# Shaping a nanobody against a bdelloid VCBS repeat-containing protein

The nanobody covers a patch of strands and loops on a VCBS repeat-containing protein from Bdelloidea. An exposed strand edge offers backbone hydrogen bonds there, beside a largely hydrophobic surface.

Target sequence: MVAVHLNPGNNTFNAETLYSTGSDPRSIAVVDVNGDNKPDIVVANTGSNNVGIFLNTGTGTFSAQTTYPVGSDPYSVAVVDVNSDNKPDIIVANLSDNTVGVLLHC

Starting nanobody: QVKLQESGGGLVQPGESLTLSCAVSVRLDHGILPGWYRQAPGKQREMVASIFDNGEALYLDSVKGRFTVSRDNTKNTVKLQMNSLKPEDTAIYYCNALRLSGDHLYQYWGQGTQVTVSS

Predicted starting complex, target first:
Amino acid sequence: MVAVHLNPGNNTFNAETLYSTGSDPRSIAVVDVNGDNKPDIVVANTGSNNVGIFLNTGTGTFSAQTTYPVGSDPYSVAVVDVNSDNKPDIIVANLSDNTVGVLLHC
Amino acid sequence: QVKLQESGGGLVQPGESLTLSCAVSVRLDHGILPGWYRQAPGKQREMVASIFDNGEALYLDSVKGRFTVSRDNTKNTVKLQMNSLKPEDTAIYYCNALRLSGDHLYQYWGQGTQVTVSS
């Protein structure tokens, strides 16, 4: 894996701007999934039939993803509070079966 | 590579408005999530706003109703309209982009533009 070089005038050892996803990622959303008031990243991994969640470290970087299985060929993620508990839920639209699933009660 | 260049910062009085602009060196498409972060002296960098290609936007709670993020895909620019500015909004504002390419998520930062709201 080759890190994309972004040089803001610092040394080139800082390759933390590159994070592995699942296969064929198609969609990005941002939401605080763990209640720490730091927006985290959610990615639809279309080729892997899962959603990847990258937790915000609080320093401008993210953890490695944790994946959660969803339906076939997820192509879009969105964040909404479907049960009105003031905690966001992750909504996934699945391409192959034209369905929408609720992945997590965050 | 994605290059991000901010402009529009400055010194303003409380209650005034500023518009920040970010030029993005690549096409704004479905696989890119542009947005704005800010960092006040002595504080951690925090997300202010993000915007999808369909026009949906996510905001830091303390700026909702005052800030509006937008994107112009024909000019490859992302703007942050900041209304009703408060001294607490004083910070360096960074354009940011998250990009999916291959099996990876890439994160890019601009150099930042200073916004100062006098107290």
């Amino acid at each position: 894996m080759v890190a994309v070089h972004l040089n803001p005038g610092n040394n080139t050892f800082n390759a933390e701007t590159l994070y592995s996803t699942g296969s064929d990622p198609r969609s990005i959303a941002v939401v605080d999934v763990n209640g720490d008031n730091k927006p985290d990243i959610v990615v639809a991994n279309t080729g892997s039939n899962n959603v990847g969640i990258f937790l915000n470290t609080g320093t401008g970087t993210f953890s490695a993803q944790t994946t959660y299985p969803v339906g076939s060929d997820p192509y879009s993620v969105a964040v909404v509070d479907v049960n009105s508990d003031n905690k966001p839920d992750i909504i996934v639209a699945n391409l192959s079966d034209n369905t929408v699933g609720v992945l997590l009660h965050c | 590579q994605v290059k991000l260049q901010e402009s529009g910062g400055g010194l303003v009085q409380p209650g005034e408005s500023l518009t920040l602009s970010c030029a993005v060196s690549v096409r704004l498409d479905h696989g890119i999530l542009p947005g704005w972060y800010r960092q006040a002296p002595g504080k951690q960098r925090e997300m202010v706003a993000s915007i999808f290609d369909n026009g949906e936007a996510l905001y830091l709670d303390s700026v909702k109703g005052r800030f509006t993020v937008s994107r112009d895909n024909t000019k490859n620019t992302v703007k942050l309209q900041m209304n009703s500015l408060k001294p607490e909004d004083t910070a360096i504002y960074y354009c940011n982009a998250l990009r999916l390419s291959g099996d990876h998520l890439y994160q890019y930062w601009g150099q930042g533009t200073q916004v100062t709201v006098s107290s």

All structures and outcomes here come from a predictive model, and none has been tested experimentally. Numbering runs sequentially along each chain, not by an antibody scheme, and residues belong to the binder unless marked as the target's.

At the start, CDR3 runs along target Thr17 to Thr21, while CDR1 and CDR2 meet target Ile28 to Val30. Each step makes swaps in the template, the best design so far.

## Step 1

Q: Ile32 has no steady contact, Phe52 touches target Ala29, and Tyr106 touches target Leu18. What happens with valine in place of Ile32, glutamate in place of Phe52 and methionine in place of Tyr106?

A: The design is more likely to bind, by the model, and becomes the template. Val32 grazes target Ile28, and Met106 keeps target Leu18. Glu52 adds packing on target Val30 and a hydrogen bond to its backbone, which may help, though no swap is isolated.

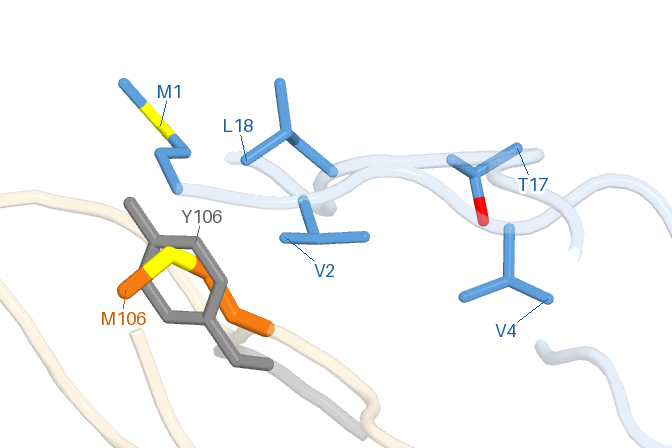
Methionine in place of Tyr106 near target Thr17 and Leu18, with the old side chain gray, the new orange and target residues blue. Only one of the repeated predictions is pictured each time, with dashes for its possible hydrogen bonds; the discussion ignores those that don't recur across predictions.

## Step 2

Q: Leu98 rests against target Ile28, Ile41 and Phe62. What does proline in place of Leu98 do?

A: Binding becomes far less likely, and the model cannot place the nanobody reliably. Proline probably shortens the hydrophobic reach and constrains the backbone.

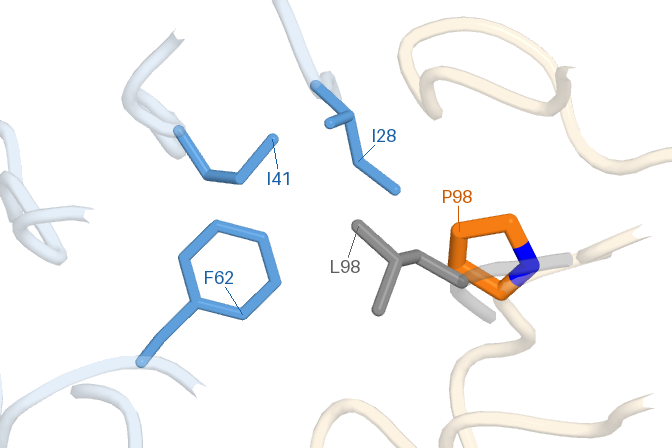
Proline in place of Leu98, overlaid on the template's pose near target Ile28, Ile41 and Phe62.

## Step 3

Q: Leu105 pairs backbones with target Tyr19 and touches target Tyr19 and Phe54; Tyr108 has no steady partner. How about proline in place of Leu105 and histidine in place of Tyr108?

A: The model finds this far less likely to bind, with no dependable pose. Proline lacks an amide hydrogen, so it may break the strand pairing.

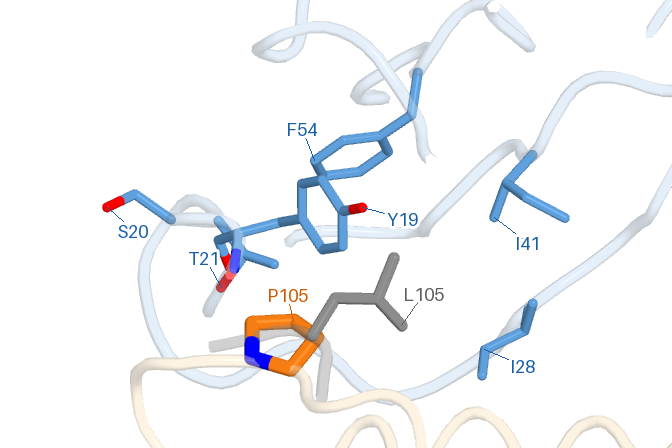
Proline in place of Leu105, overlaid on the template's pose near target Tyr19 and Phe54.

## Step 4

Q: Glu52 meets target Ala29 and Val30, and His104 meets target Leu18 and Thr21. What follows from arginine in place of Glu52 and tyrosine in place of His104?

A: Binding is predicted to be more likely, and both swaps join the template. Arg52 hydrogen-bonds to the backbone of target Ile28 and Val77, while Tyr104 adds contact with target Ser20. Arginine's length and hydrogen-bond donors probably suit those carbonyls.

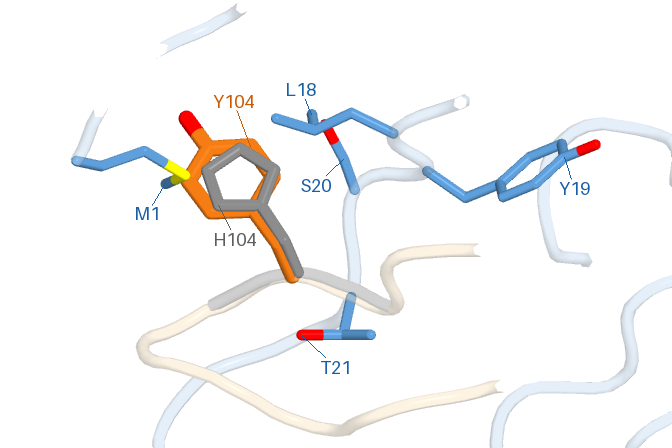
Tyrosine in place of His104, near target Leu18, Ser20 and Thr21.

## Step 5

Q: Arg52 bonds to target Ile28 and Val77, Asp103 to target Thr21 and Asp24, and Leu105 to target Tyr19. What about isoleucine in place of Arg52, leucine in place of Asp103 and glutamate in place of Leu105?

A: By the model, this is far less likely to bind, and its placement is uncertain. Losing side-chain hydrogen bonds and putting charge beside target Phe54 could both contribute.

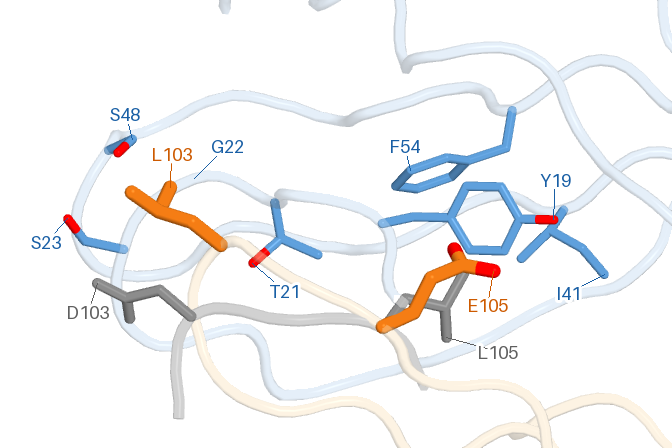
Leucine in place of Asp103 and glutamate in place of Leu105, overlaid on the template's pose near target Thr21 and Phe54.

## Step 6

Q: Leu58 lies against target Val30 and Pro39. How does arginine in place of Leu58 fare?

A: The predicted chance of binding falls. Arg58 bonds to the backbone of target Val30 but leaves target Pro39, and Met47 and Ser50 lose target Val30. The new bond apparently cannot repay the lost packing.

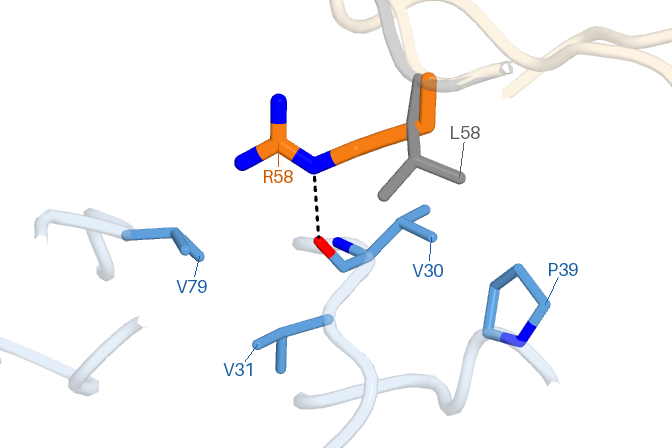
Arginine in place of Leu58, near target Val30 and Pro39.

## Step 7

Q: Arg52 bridges the backbone of target Ile28 and Val77. What happens with glutamate in place of Arg52?

A: The model rates binding less likely. Glu52 trades that bridge for its earlier bond to target Val30. Because Tyr104 stays, this shows that arginine itself is favored over glutamate here.

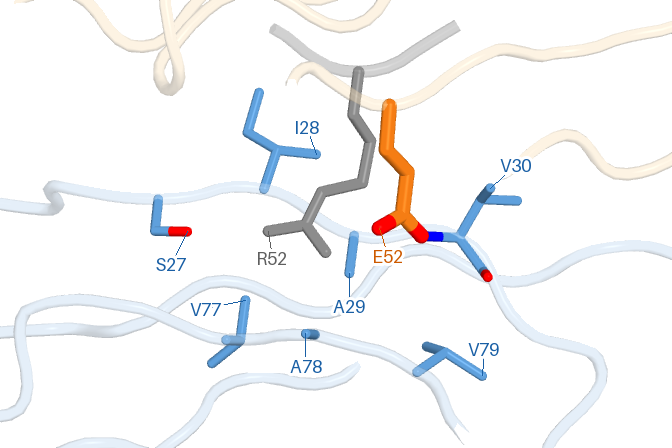
Glutamate in place of Arg52, near target Ile28, Val30 and Val77.

## Step 8

Q: Arg52 holds the same bridge, while Gln107 bonds to target Thr17, Tyr19 and Gly60 and touches target Phe62. What of tryptophan in place of Arg52 and serine in place of Gln107?

A: This pair is far less likely to bind, by the model. Trp52 spreads over target Ala29, Val30, Ala78 and Val79 without the bridge. Ser107 holds only target Thr17, probably being too short to reach further.

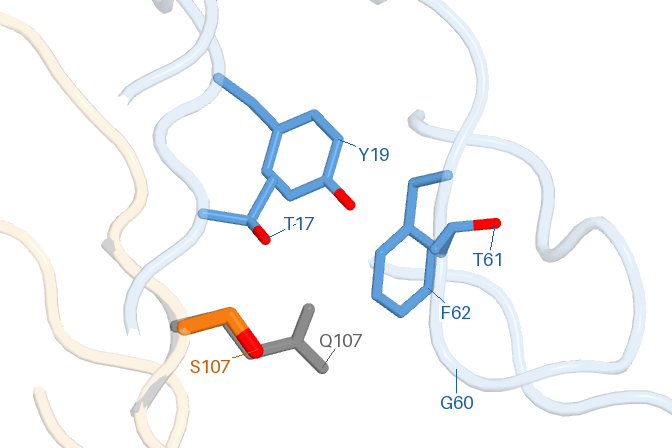
Serine in place of Gln107, near target Thr17, Tyr19, Gly60 and Phe62.

## Step 9

Q: Leu33 touches target Ile28, and Asp103 bonds to target Thr21 and Asp24. What do glutamine in place of Leu33 and histidine in place of Asp103 bring?

A: They make binding less likely in the model. Gln33 keeps target Ile28. His103 keeps target Thr21 and touches target Ser23, but the side-chain bond to target Asp24 disappears, a possible cost even though Gly102 now bonds there.

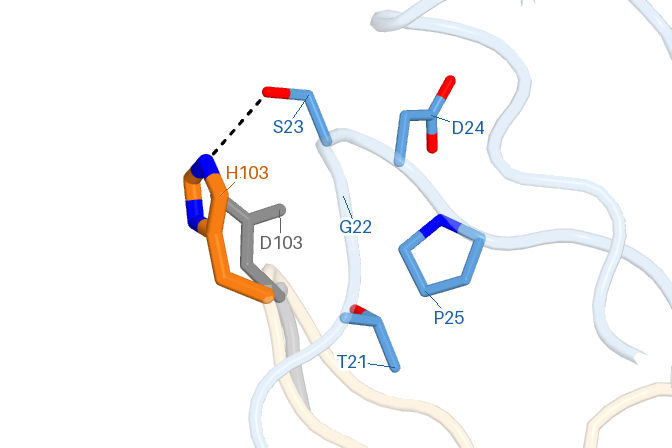
Histidine in place of Asp103, near target Thr21, Ser23 and Asp24.

## Step 10

Q: Leu33 touches target Ile28, Leu100 covers target Pro25 to Ile28 and Val43, and Gln107 bonds to target Thr17, Tyr19 and Gly60. How about valine in place of Leu33, isoleucine in place of Leu100 and threonine in place of Gln107?

A: Binding is less likely, the model predicts. Val33 keeps its contact, Ile100 loses target Val43, and Thr107 loses the bonds to target Tyr19 and Gly60. These beta-branched side chains may lack the reach.

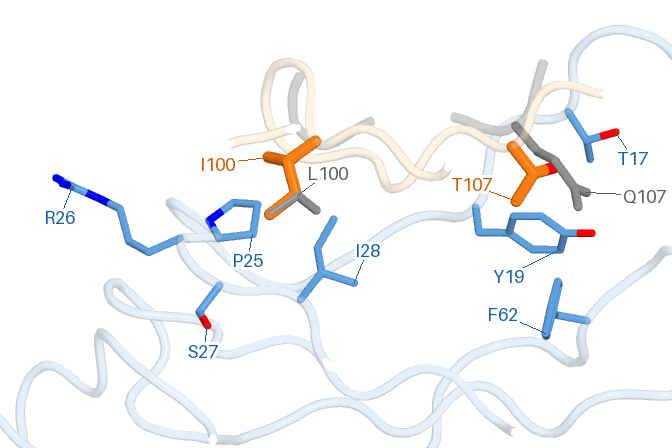
Threonine in place of Gln107 and isoleucine in place of Leu100, near target Tyr19, Pro25 and Phe62.

## Step 11

Q: Gly102 brushes target Pro25, and Asp103 bonds to target Thr21 and Asp24. What comes of asparagine in place of Gly102 and tyrosine in place of Asp103?

A: The modelled chance of binding drops sharply, and no trustworthy pose emerges. The turn may need glycine's flexibility, aspartate's hydrogen bond or both.

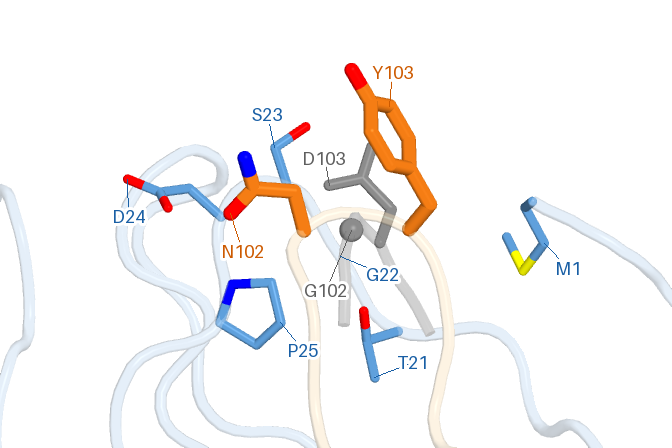
Asparagine in place of Gly102 and tyrosine in place of Asp103, overlaid on the template's pose near target Thr21 to Pro25.

## Step 12

Q: Ser50 touches target Val30, Leu98 target Ile41 and Phe62, and Tyr108 target Glu16. What about threonine in place of Ser50, glutamine in place of Leu98 and isoleucine in place of Tyr108?

A: The model judges binding far less likely and leaves the pose unresolved. A polar amide against hydrophobic target Ile41 and Phe62 is one plausible cause.

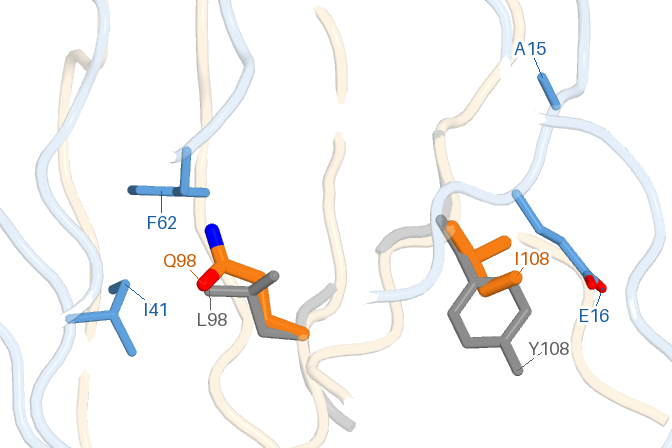
Isoleucine in place of Tyr108 and glutamine in place of Leu98, overlaid on the template's pose near target Glu16, Ile41 and Phe62.

## Step 13

Q: Leu33 touches target Ile28, Tyr104 target Leu18 and Ser20, and Leu105 target Tyr19 and Phe54. How do isoleucine in place of Leu33, asparagine in place of Tyr104 and lysine in place of Leu105 fare?

A: Together they are far less likely to bind, by the model, and give no reliable placement. Burying lysine's charge and removing tyrosine's ring may both hurt.

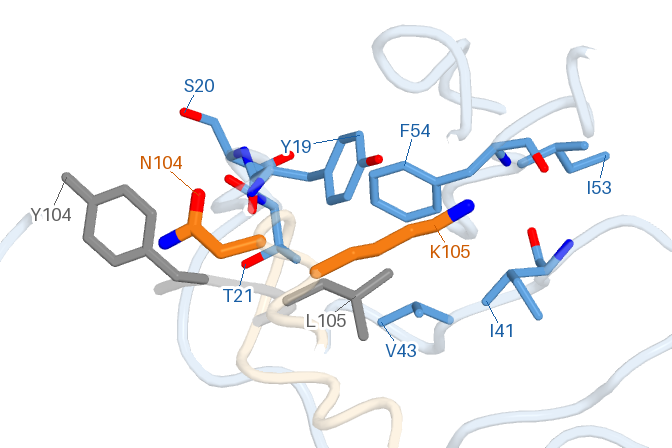
Lysine in place of Leu105 and asparagine in place of Tyr104, overlaid on the template's pose near target Tyr19, Ser20 and Phe54.

## Step 14

Q: His30 grazes target Arg26, Leu33 touches target Ile28, and Leu100 covers target Pro25 to Ile28 and Val43. What follows from arginine in place of His30, proline in place of Leu33 and phenylalanine in place of Leu100?

A: Predicted binding becomes less likely. The pose shifts, Arg30 skims target Ile28, and Pro33 has no steady contact. Phe100 keeps leucine's partners, so the cost may lie in CDR1.

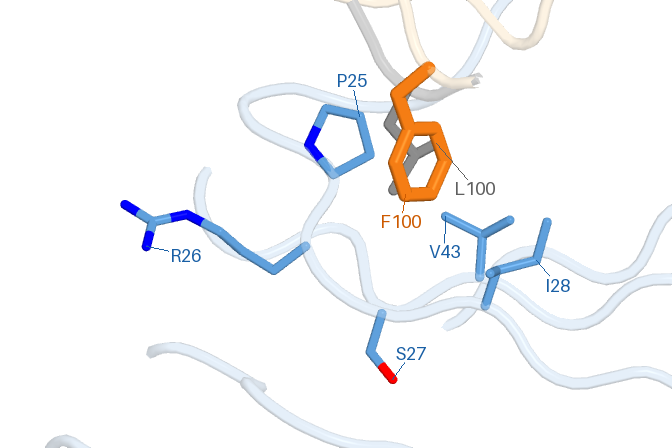
Phenylalanine in place of Leu100, near target Pro25, Ile28 and Val43.

## Step 15

Q: Gly31 only brushes target Ile28. What does phenylalanine in place of Gly31 do?

A: The model finds it more likely to bind, and it becomes the template. Phe31 itself makes no steady contact, but the pose shifts: Val32 settles on target Ile28 and Val30, and Leu33 moves to target Pro39. The benefit is probably indirect, through a reshaped CDR1.

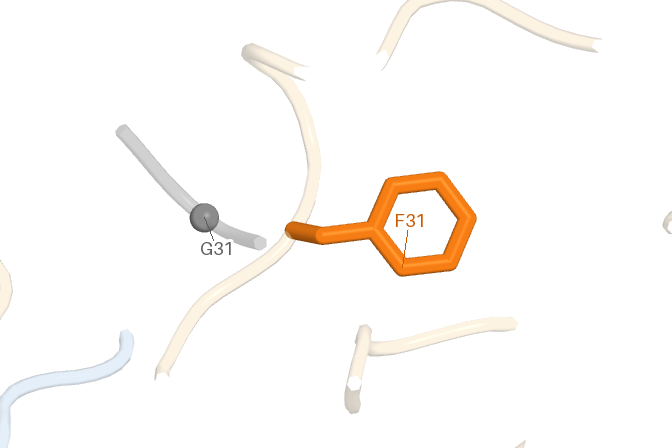
Phenylalanine in place of Gly31, with the old binder overlaid on the new pose and no target residue near enough to draw.

## Step 16

Q: Asp103 bonds to target Thr21 and Asp24 and touches target Ser23. What happens with threonine in place of Asp103?

A: It is less likely to bind, by the model. Thr103 keeps the backbone bonds to target Thr21 but loses target Ser23 and Asp24. Aspartate's carboxylate likely suits a backbone amide in that loop.

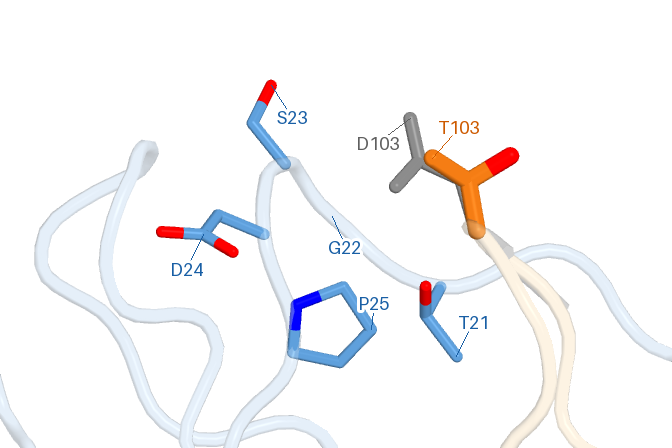
Threonine in place of Asp103, near target Thr21, Ser23 and Asp24.

## Step 17

Q: Asp53 bonds to target Val30, Leu100 touches target Pro25, Ile28 and Val43, and Leu105 touches target Tyr19, Ile41 and Phe54. What of leucine in place of Asp53, arginine in place of Leu100 and asparagine in place of Leu105?

A: Binding is far less likely in the model, with no settled pose. Polar replacements for both leucines probably suit this hydrophobic surface poorly.

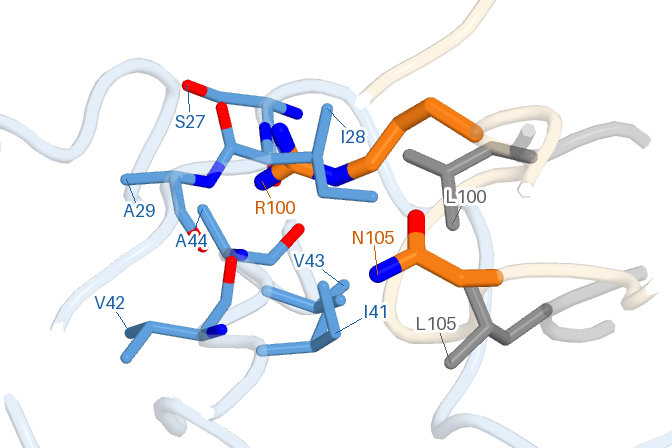
Asparagine in place of Leu105 and arginine in place of Leu100, overlaid on the template's pose near target Ile28, Ile41 and Val43.

## Step 18

Q: Leu33 touches target Pro39, Asp53 bonds to target Val30, and Gly102 grazes target Pro25. How about lysine in place of Leu33, glycine in place of Asp53 and alanine in place of Gly102?

A: The model makes this far less likely to bind and cannot position it convincingly. Lost packing, a lost hydrogen bond or a stiffer turn could each be responsible.

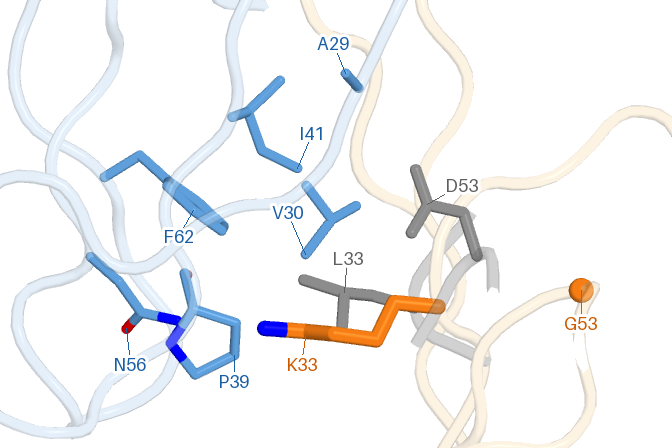
Lysine in place of Leu33 and glycine in place of Asp53, overlaid on the template's pose near target Val30 and Pro39.

## What this target wants

The best design comes from step 15 and carries Phe31, Val32, Arg52, Tyr104 and Met106. By the model, it is far more likely to bind than the start, with a confidently predicted interface.

Final nanobody: QVKLQESGGGLVQPGESLTLSCAVSVRLDHFVLPGWYRQAPGKQREMVASIRDNGEALYLDSVKGRFTVSRDNTKNTVKLQMNSLKPEDTAIYYCNALRLSGDYLMQYWGQGTQVTVSS

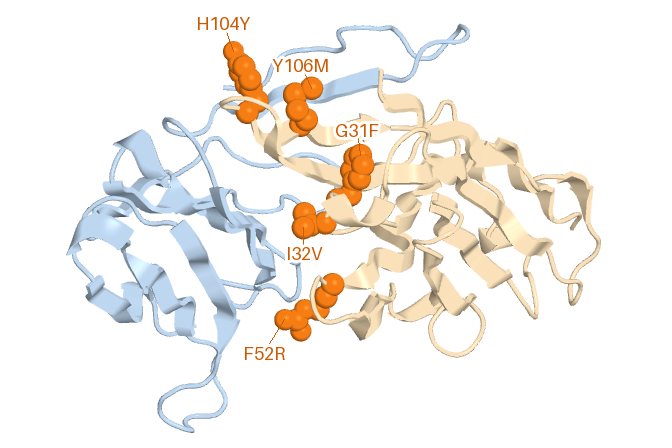
The final complex, with the target pale blue, the binder pale orange and side chains that differ from the start as orange spheres.

The predictions favor a CDR3 whose backbone pairs with target Thr21, Tyr19 and Thr17 through positions 103, 105 and 107. They prefer aspartate at 103 for the backbone of target Asp24, and apparently glutamine at 107 to reach target Tyr19 and Gly60. Leucines at 98, 100 and 105 cover the hydrophobic surface, while Tyr104 and Met106 share target Leu18.

Around target Val30 and Pro39, the favored design uses hydrophobic Val32, Leu33 and Leu58, plus a hydrogen bond from Asp53. Phe31 seems to help indirectly. Arg52 is preferred over glutamate in the earlier pose, though it is not among the final contacts.

The predictions argue against proline at 98 or 105, polar or charged replacements for the interface leucines, and shorter side chains at 107, although much of that evidence comes from combined swaps.